User: This is a 69-residue minibinder for a bacterial DUF1844 domain-containing protein. How does it sit?

Target: MAGCHKGDCGLSFGGAFMEEEQEDNPNYQFMSLVYSLSQTAMMQLGKITNPLTGKMERNIVQAKATIDMMEMLKEKTKGNLTRTEEKMILTNLSNLYLNYSDEVNKEPAQPDKPGSEKQEEKK

Starting binder: MPNYHELMSREQFRERIEEGRRQAERASGERAFYLRFFADQVEYYLAQGEPAEAMLDSAMFMLEIILRQ

Structure prediction before any mutation:
């Protein structure tokens, strides 16, 4: 005997949870611009190789300039981004700041390092 | 944006790369270009390992957005 009742079948129960699946409609040109700036900054940090040359091209000063460009883009577009676009630029900026800090700390004059090289979570 | 490098296995990444390439062969114009481009980007950074994880996630995010269209 199938005890299926109306409640089990008729619950739009997932409706409220489905609202997050209504995709905004991100502009691909904006998304690609953010992606490209992020890629440029990561190459300039020496974190990834240049896919055209296969070489590491580390330049921290240029990386900071590229990150500043993305920050400017975020500010100029404030209030005008879809949810997906906002996630893209905010997440990429956060990752760039973390990688920038990591690379700057690698270069610092960290002279006393032999005994403290404990593989701590420093990186 | 999801941390795809923590949420997906390498096999799952490869499956999504292949799906992007399959759809690119059936698409035209700008969609075909972006599908192929980001499938290639995911594959490239997947091979780079830990230093590229942020870019891997970003490329995968782009690919998923396009695949859902």
């Amino acid at each position: 005997m199938a005890g299926c009742h109306k409640g089990d079948c008729g619950l739009s129960f997932g409706g409220a949870f489905m609202e997050e699946e209504q995709e905004d409609n991100p502009n691909y040109q904006f998304m690609s611009l953010v992606y490209s700036l992020s890629q440029t900054a990561m190459m300039q940090l020496g974190k990834i190789t240049n896919p055209l040359t296969g070489k590491m091209e580390r330049n921290i000063v240029q990386a900071k300039a590229t990150i500043d460009m993305m920050e400017m883009l975020k500010e100029k577009t404030k209030g005008n981004l879809t949810r997906t676009e906002e996630k893209m630029i905010l997440t990429n900026l956060s990752n760039l700041y973390l990688n920038y800090s990591d690379e700057v700390n690698k270069e610092p004059a960290q002279p006393d390092k032999p005994g403290s090289e404990k593989q701590e979570e420093k990186k | 944006m999801p941390n795809y490098h923590e949420l997906m296995s390498r096999e799952q990444f490869r499956e999504r790369i292949e799906e992007g390439r399959r759809q690119a062969e059936r698409a035209s114009g700008e969609r075909a270009f972006y599908l192929r481009f980001f499938a290639d980007q995911v594959e490239y950074y997947l091979a780079q390992g830990e230093p590229a994880e942020a870019m891997l996630d970003s490329a995968m995010f782009m690919l998923e957005i396009i695949l859902r269209q």

Advisor: Its second and third helices lie against a mostly helical site. Binder F38, Q41, M55, S58 and A59 surround target Y35, while binder F61 and M62 cover target M31 and M88. Every structure and effect described here is computed rather than measured.

User: Does F37Y+M62F outperform the starting binder?

Advisor: Yes, it is predicted to, and it becomes the parent sequence. Binder F62 keeps target M31 and trades M88 for Y28 and S32, while binder Y37 only grazes the target. An aromatic ring plausibly suits that patch, though neither mutation is tested alone.

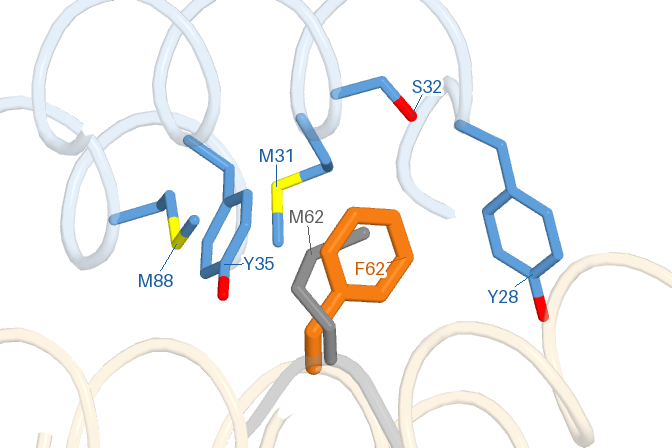
M62F beside target Y28, M31, S32 and M88, with the old side chain gray, the new one orange and target residues blue. Only one of the repeated predictions is pictured each time, with dashes for its possible hydrogen bonds; the text goes by what most predictions agree on, which may be fewer bonds.

User: Does binding get worse or better with A54M+F62N?

Advisor: Much worse, by prediction. Binder M54 extends from target N95 to M42, N92 and L96, but N62 loses target Y28 and S32. The small amide probably cannot replace the ring's packing.

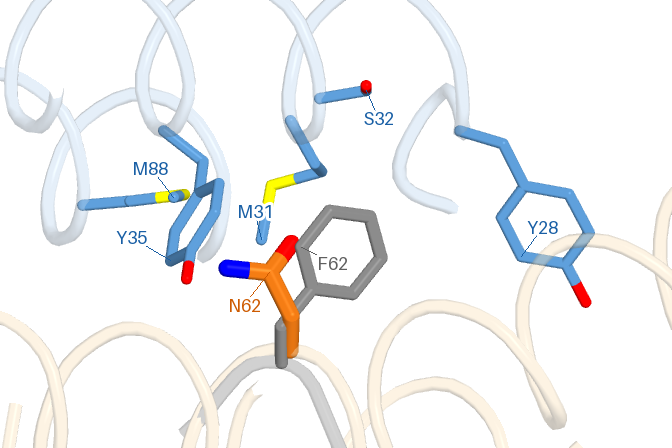
F62N with target Y28, M31 and S32.

User: Would E30D+A54N make a better or a worse binder?

Advisor: Neither; predicted binding stays comparable. The shorter acid at binder position 30 still hydrogen-bonds to target Q29, and N54 rests on target N95 as alanine does. The parent sequence stays.

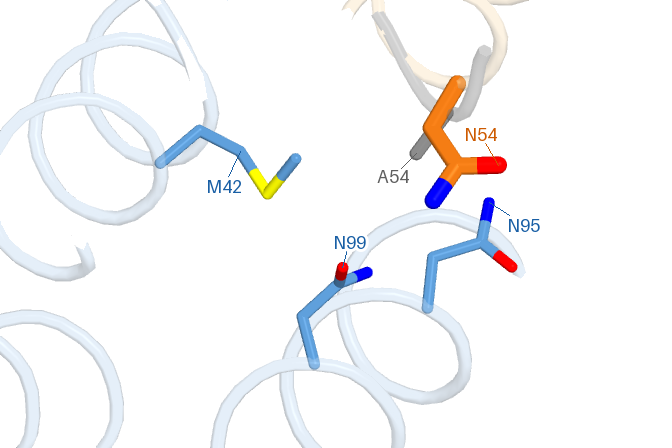
A54N with target M42, N95 and N99.

User: How does Q41E+A54N affect the bound state?

Advisor: The modelled complex is strongly destabilised. Binder E41 keeps the hydrogen bonds to target Y35 and Q39, and N54 gains one to target N99, although binder Y44 loses its bond to target T49. Since A54N was tolerated in the previous mutant, I suspect the new charge, which may be costly to bury.

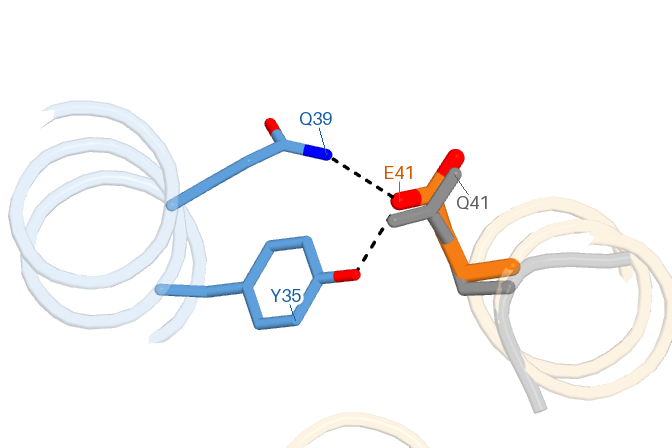
Q41E with target Y35 and Q39.

User: Is binding diminished in S58Y+I65W?

Advisor: Yes, sharply, in the prediction. Binder Y58 gives up serine's hydrogen bond to target N92 for one to the target M31 backbone and wider packing. Binder W65 leaves target T84 for P26. Despite the added contacts, these rings may be too bulky here.

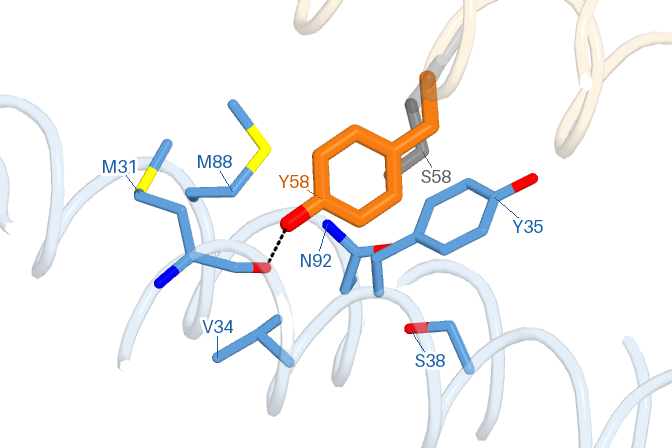
S58Y with target M31, Y35, M88 and N92.

User: I need a binder at least as good as the parent sequence. Does A59G+F61N clear that bar?

Advisor: No, it is predicted to fall short. Binder G59 hardly reaches target Y35, and N61 abandons phenylalanine's packing against target M31, T84 and M88. Both remove nonpolar surface, and glycine may also loosen the helix.

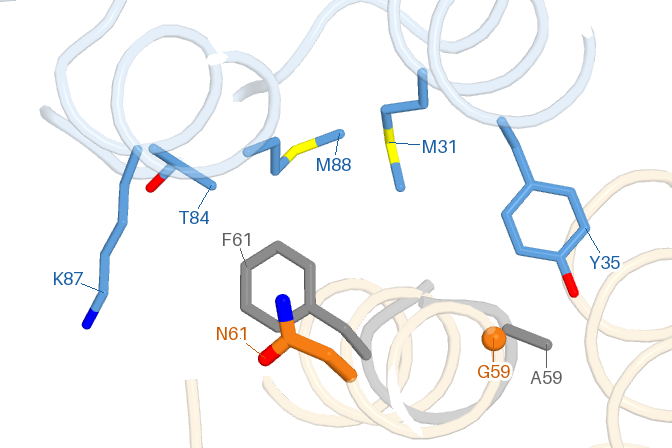
F61N and A59G with target M31, Y35, T84 and M88.

User: Does F38M+A54N outperform the parent sequence?

Advisor: It does in the prediction, and both mutations carry forward. Binder M38 takes over the packing against target Y35, N54 adds a hydrogen bond to target N99, and F61 reaches target K87. A54N brought no gain in earlier combinations, so flexible methionine may matter, alone or together with it.

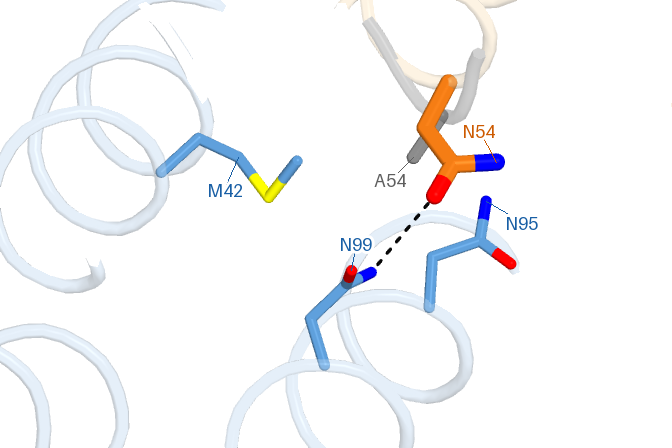
A54N with target M42, N95 and N99.

User: Is binding worse or better with Y34L+F61I+F62Q?

Advisor: Far worse, most likely: no reliable binding pose is predicted. In the parent sequence, binder Y34 and F62 cover target Y28 and S32, while F61 lies on target M31 and M88. Losing all three rings probably removes too much packing.

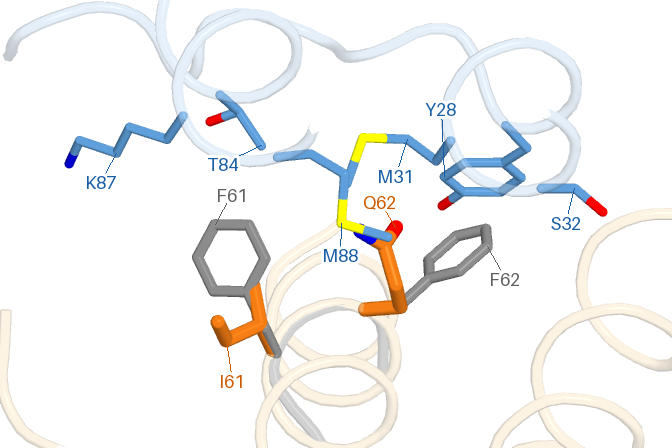
F62Q and F61I laid onto the parent's pose, with target Y28, M31, S32 and M88.

User: Does Y37F+F62H make this a better or a worse binder?

Advisor: A much worse one, as modelled. The pose shifts: binder F37 now presses on target Y35, while H62 leaves target Y28, M31 and S32 for Y35, M88 and a hydrogen bond to N92. Histidine may be too polar for phenylalanine's patch.

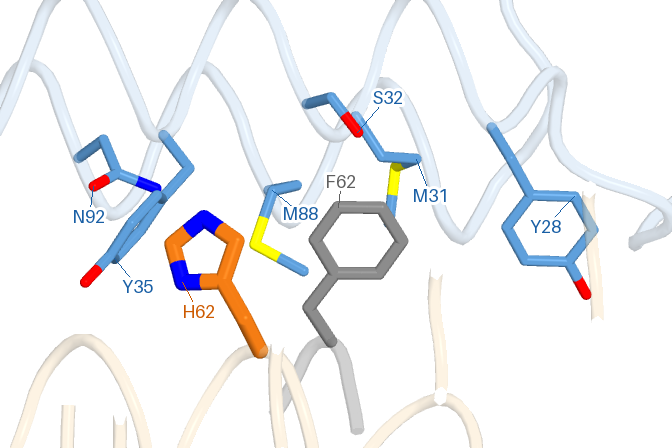
F62H with target Y28, M31, Y35, M88 and N92.

User: What does Y34S+M38W+P51E do to the bound state?

Advisor: It is predicted to destabilise it greatly. Binder S34 loses tyrosine's hold on target Y28 and S32. Binder W38 hydrogen-bonds to target Y28 and E51 settles against target K47, but these gains apparently cannot compensate. Binder E30 also loses its bond to target Q29.

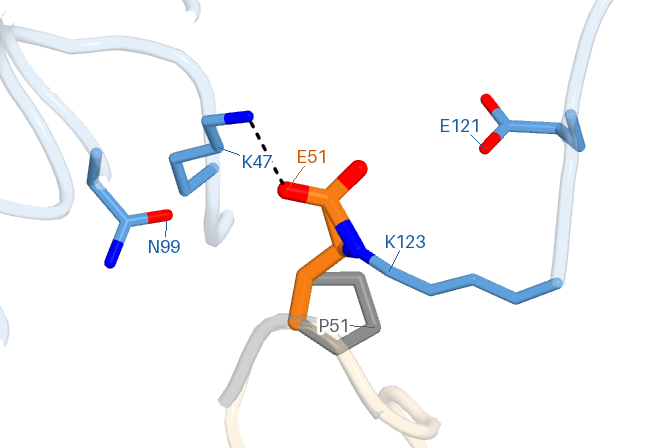
P51E near target K47, with the old binder laid onto the new pose.

User: Does R31M+A59W+Q69R diminish binding?

Advisor: Yes, predicted binding drops steeply, with no credible pose. Binder R31 and Q69 only brush the target in the parent sequence, whereas A59 sits directly against target Y35. Crowding by tryptophan is the likeliest cause.

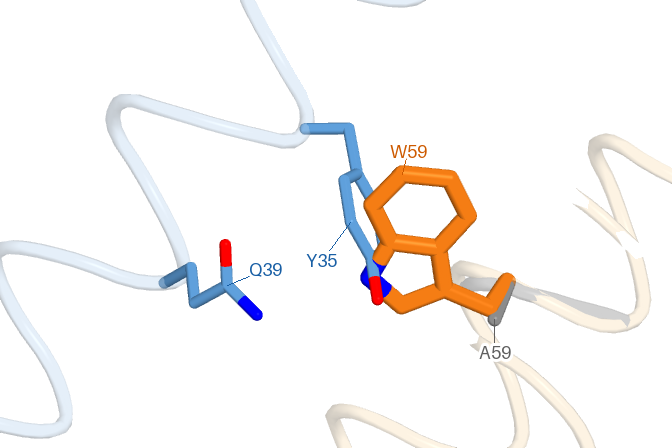
A59W laid onto the parent's pose, with target Y35 and Q39.

User: Is M55Y+I65Q at least as good as the parent sequence?

Advisor: No, it is expected to fall far short. Binder Y55 keeps methionine's neighbours, target Y35, S38, Q39 and M42, and adds hydrogen bonding. However, binder Q41 loses its bond to target Q39, and Q65 loses target P26. The rigid ring may disturb its surroundings, or position 65 may need a nonpolar side chain.

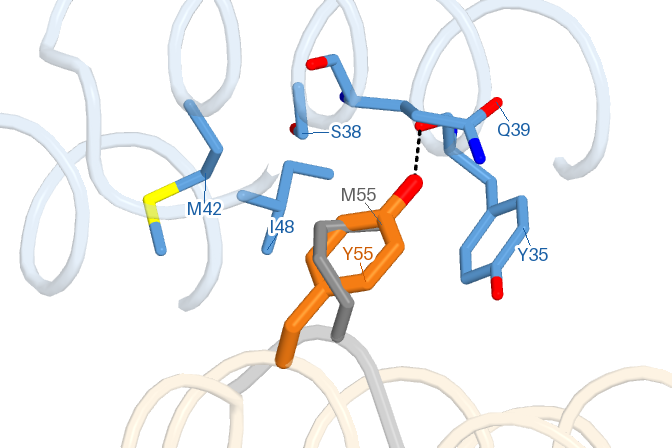
M55Y with target Y35, S38, Q39 and M42.

User: Is it fair to say P51V+F61E beats the parent sequence?

Advisor: No, it underperforms in the prediction. Binder V51 skims target K47 and I48 much as proline does, but E61 loses steady contact with target M31, T84, K87 and M88. A charge seems ill suited to this methionine-rich surface.

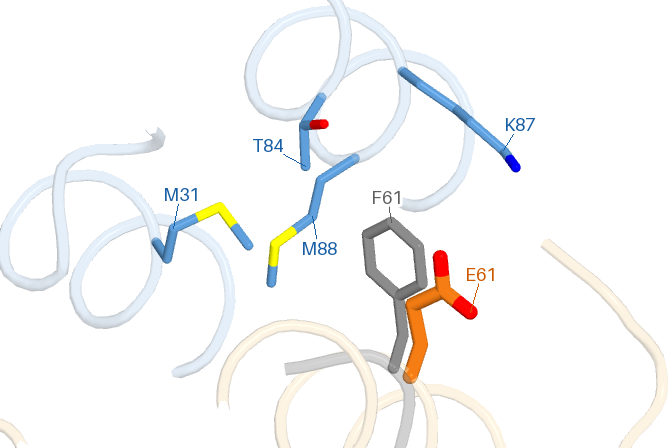
F61E with target M31, T84, K87 and M88.

User: Does Y45I+M55L+I65V worsen or improve binding?

Advisor: It improves predicted binding, giving a new parent sequence. Binder I45 keeps target I48 but drops tyrosine's hydrogen bond to target Q39, while L55 and V65 retain their predecessors' contacts. Binder Y44 and Q48 gain hydrogen bonds to the target T49 backbone. Perhaps the more compact side chains let that loop approach, though none can be credited alone.

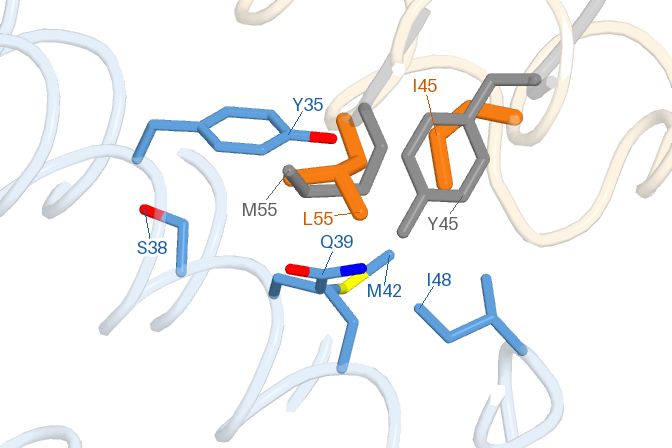
M55L and Y45I with target Y35, Q39, M42 and I48.

User: Better or worse with R31V+A59M?

Advisor: Much worse by prediction, with no dependable pose. Binder R31 is peripheral, just grazing target Y28, so I suspect methionine cannot fit where alanine meets target Y35.

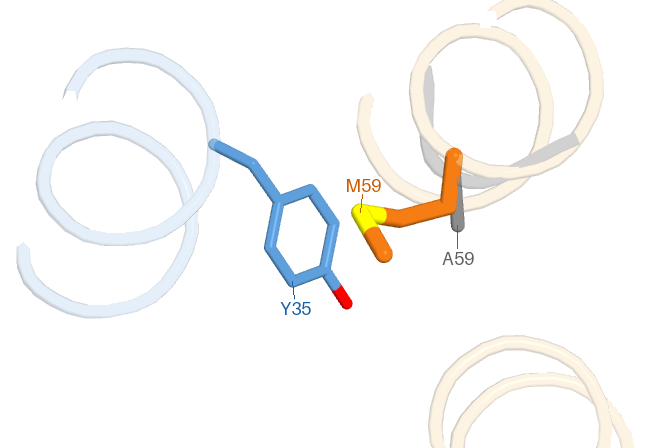
A59M laid onto the parent's pose, with target Y35.

User: How would you characterise the impact of Q41I+A59I on the bound state?

Advisor: It is heavily destabilised in the model, which finds no convincing pose. Isoleucine cannot make binder Q41's hydrogen bonds to target Y35 and Q39, and at position 59 it probably crowds that same tyrosine.

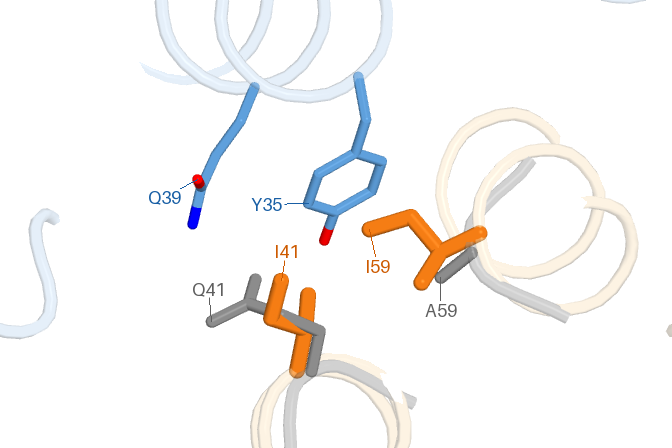
Q41I and A59I laid onto the parent's pose, with target Y35 and Q39.

User: Which design is best overall?

Advisor: The one carrying F37Y+F38M+Y45I+A54N+M55L+M62F+I65V. It is predicted to bind far better than the starting design, with a confidently modelled interface.

Final binder: MPNYHELMSREQFRERIEEGRRQAERASGERAFYLRYMADQVEYILAQGEPAENLLDSAMFFLEVILRQ

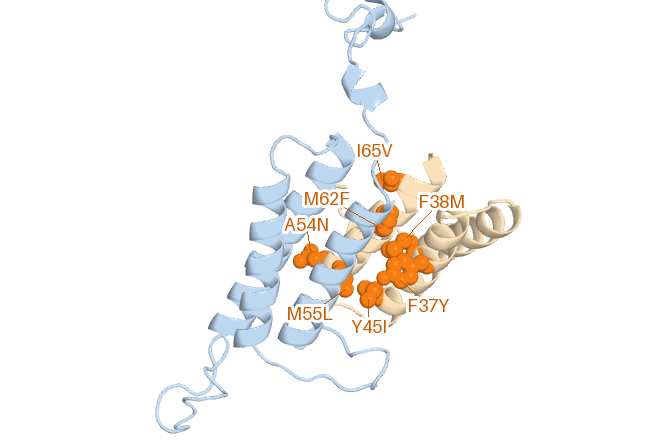
The final complex, with the target pale blue, the binder pale orange and side chains that differ from the start as orange spheres.

User: What does this target want from a binder?

Advisor: The predictions favor a close fit around target Y35: alanine at binder position 59, serine at 58, neutral glutamine at 41, and aliphatic side chains such as M38 and L55. They also favor binder Y34, F61 and F62 as aromatic cover for target Y28, M31 and M88, with a compact nonpolar residue at 65.

At the edges, the best design hydrogen-bonds binder E30 to target Q29, binder N54 to target N99, and binder Y44 and Q48 to target T49, with binder I45 against target I48.

The predictions argue against bulk at binder positions 58 and 59, tyrosine at 55, an acid at 41, and small or polar replacements for the rings at 34, 61 and 62. Because the mutations come in combinations, these preferences are inferences, and extra contacts alone do not ensure better predicted binding.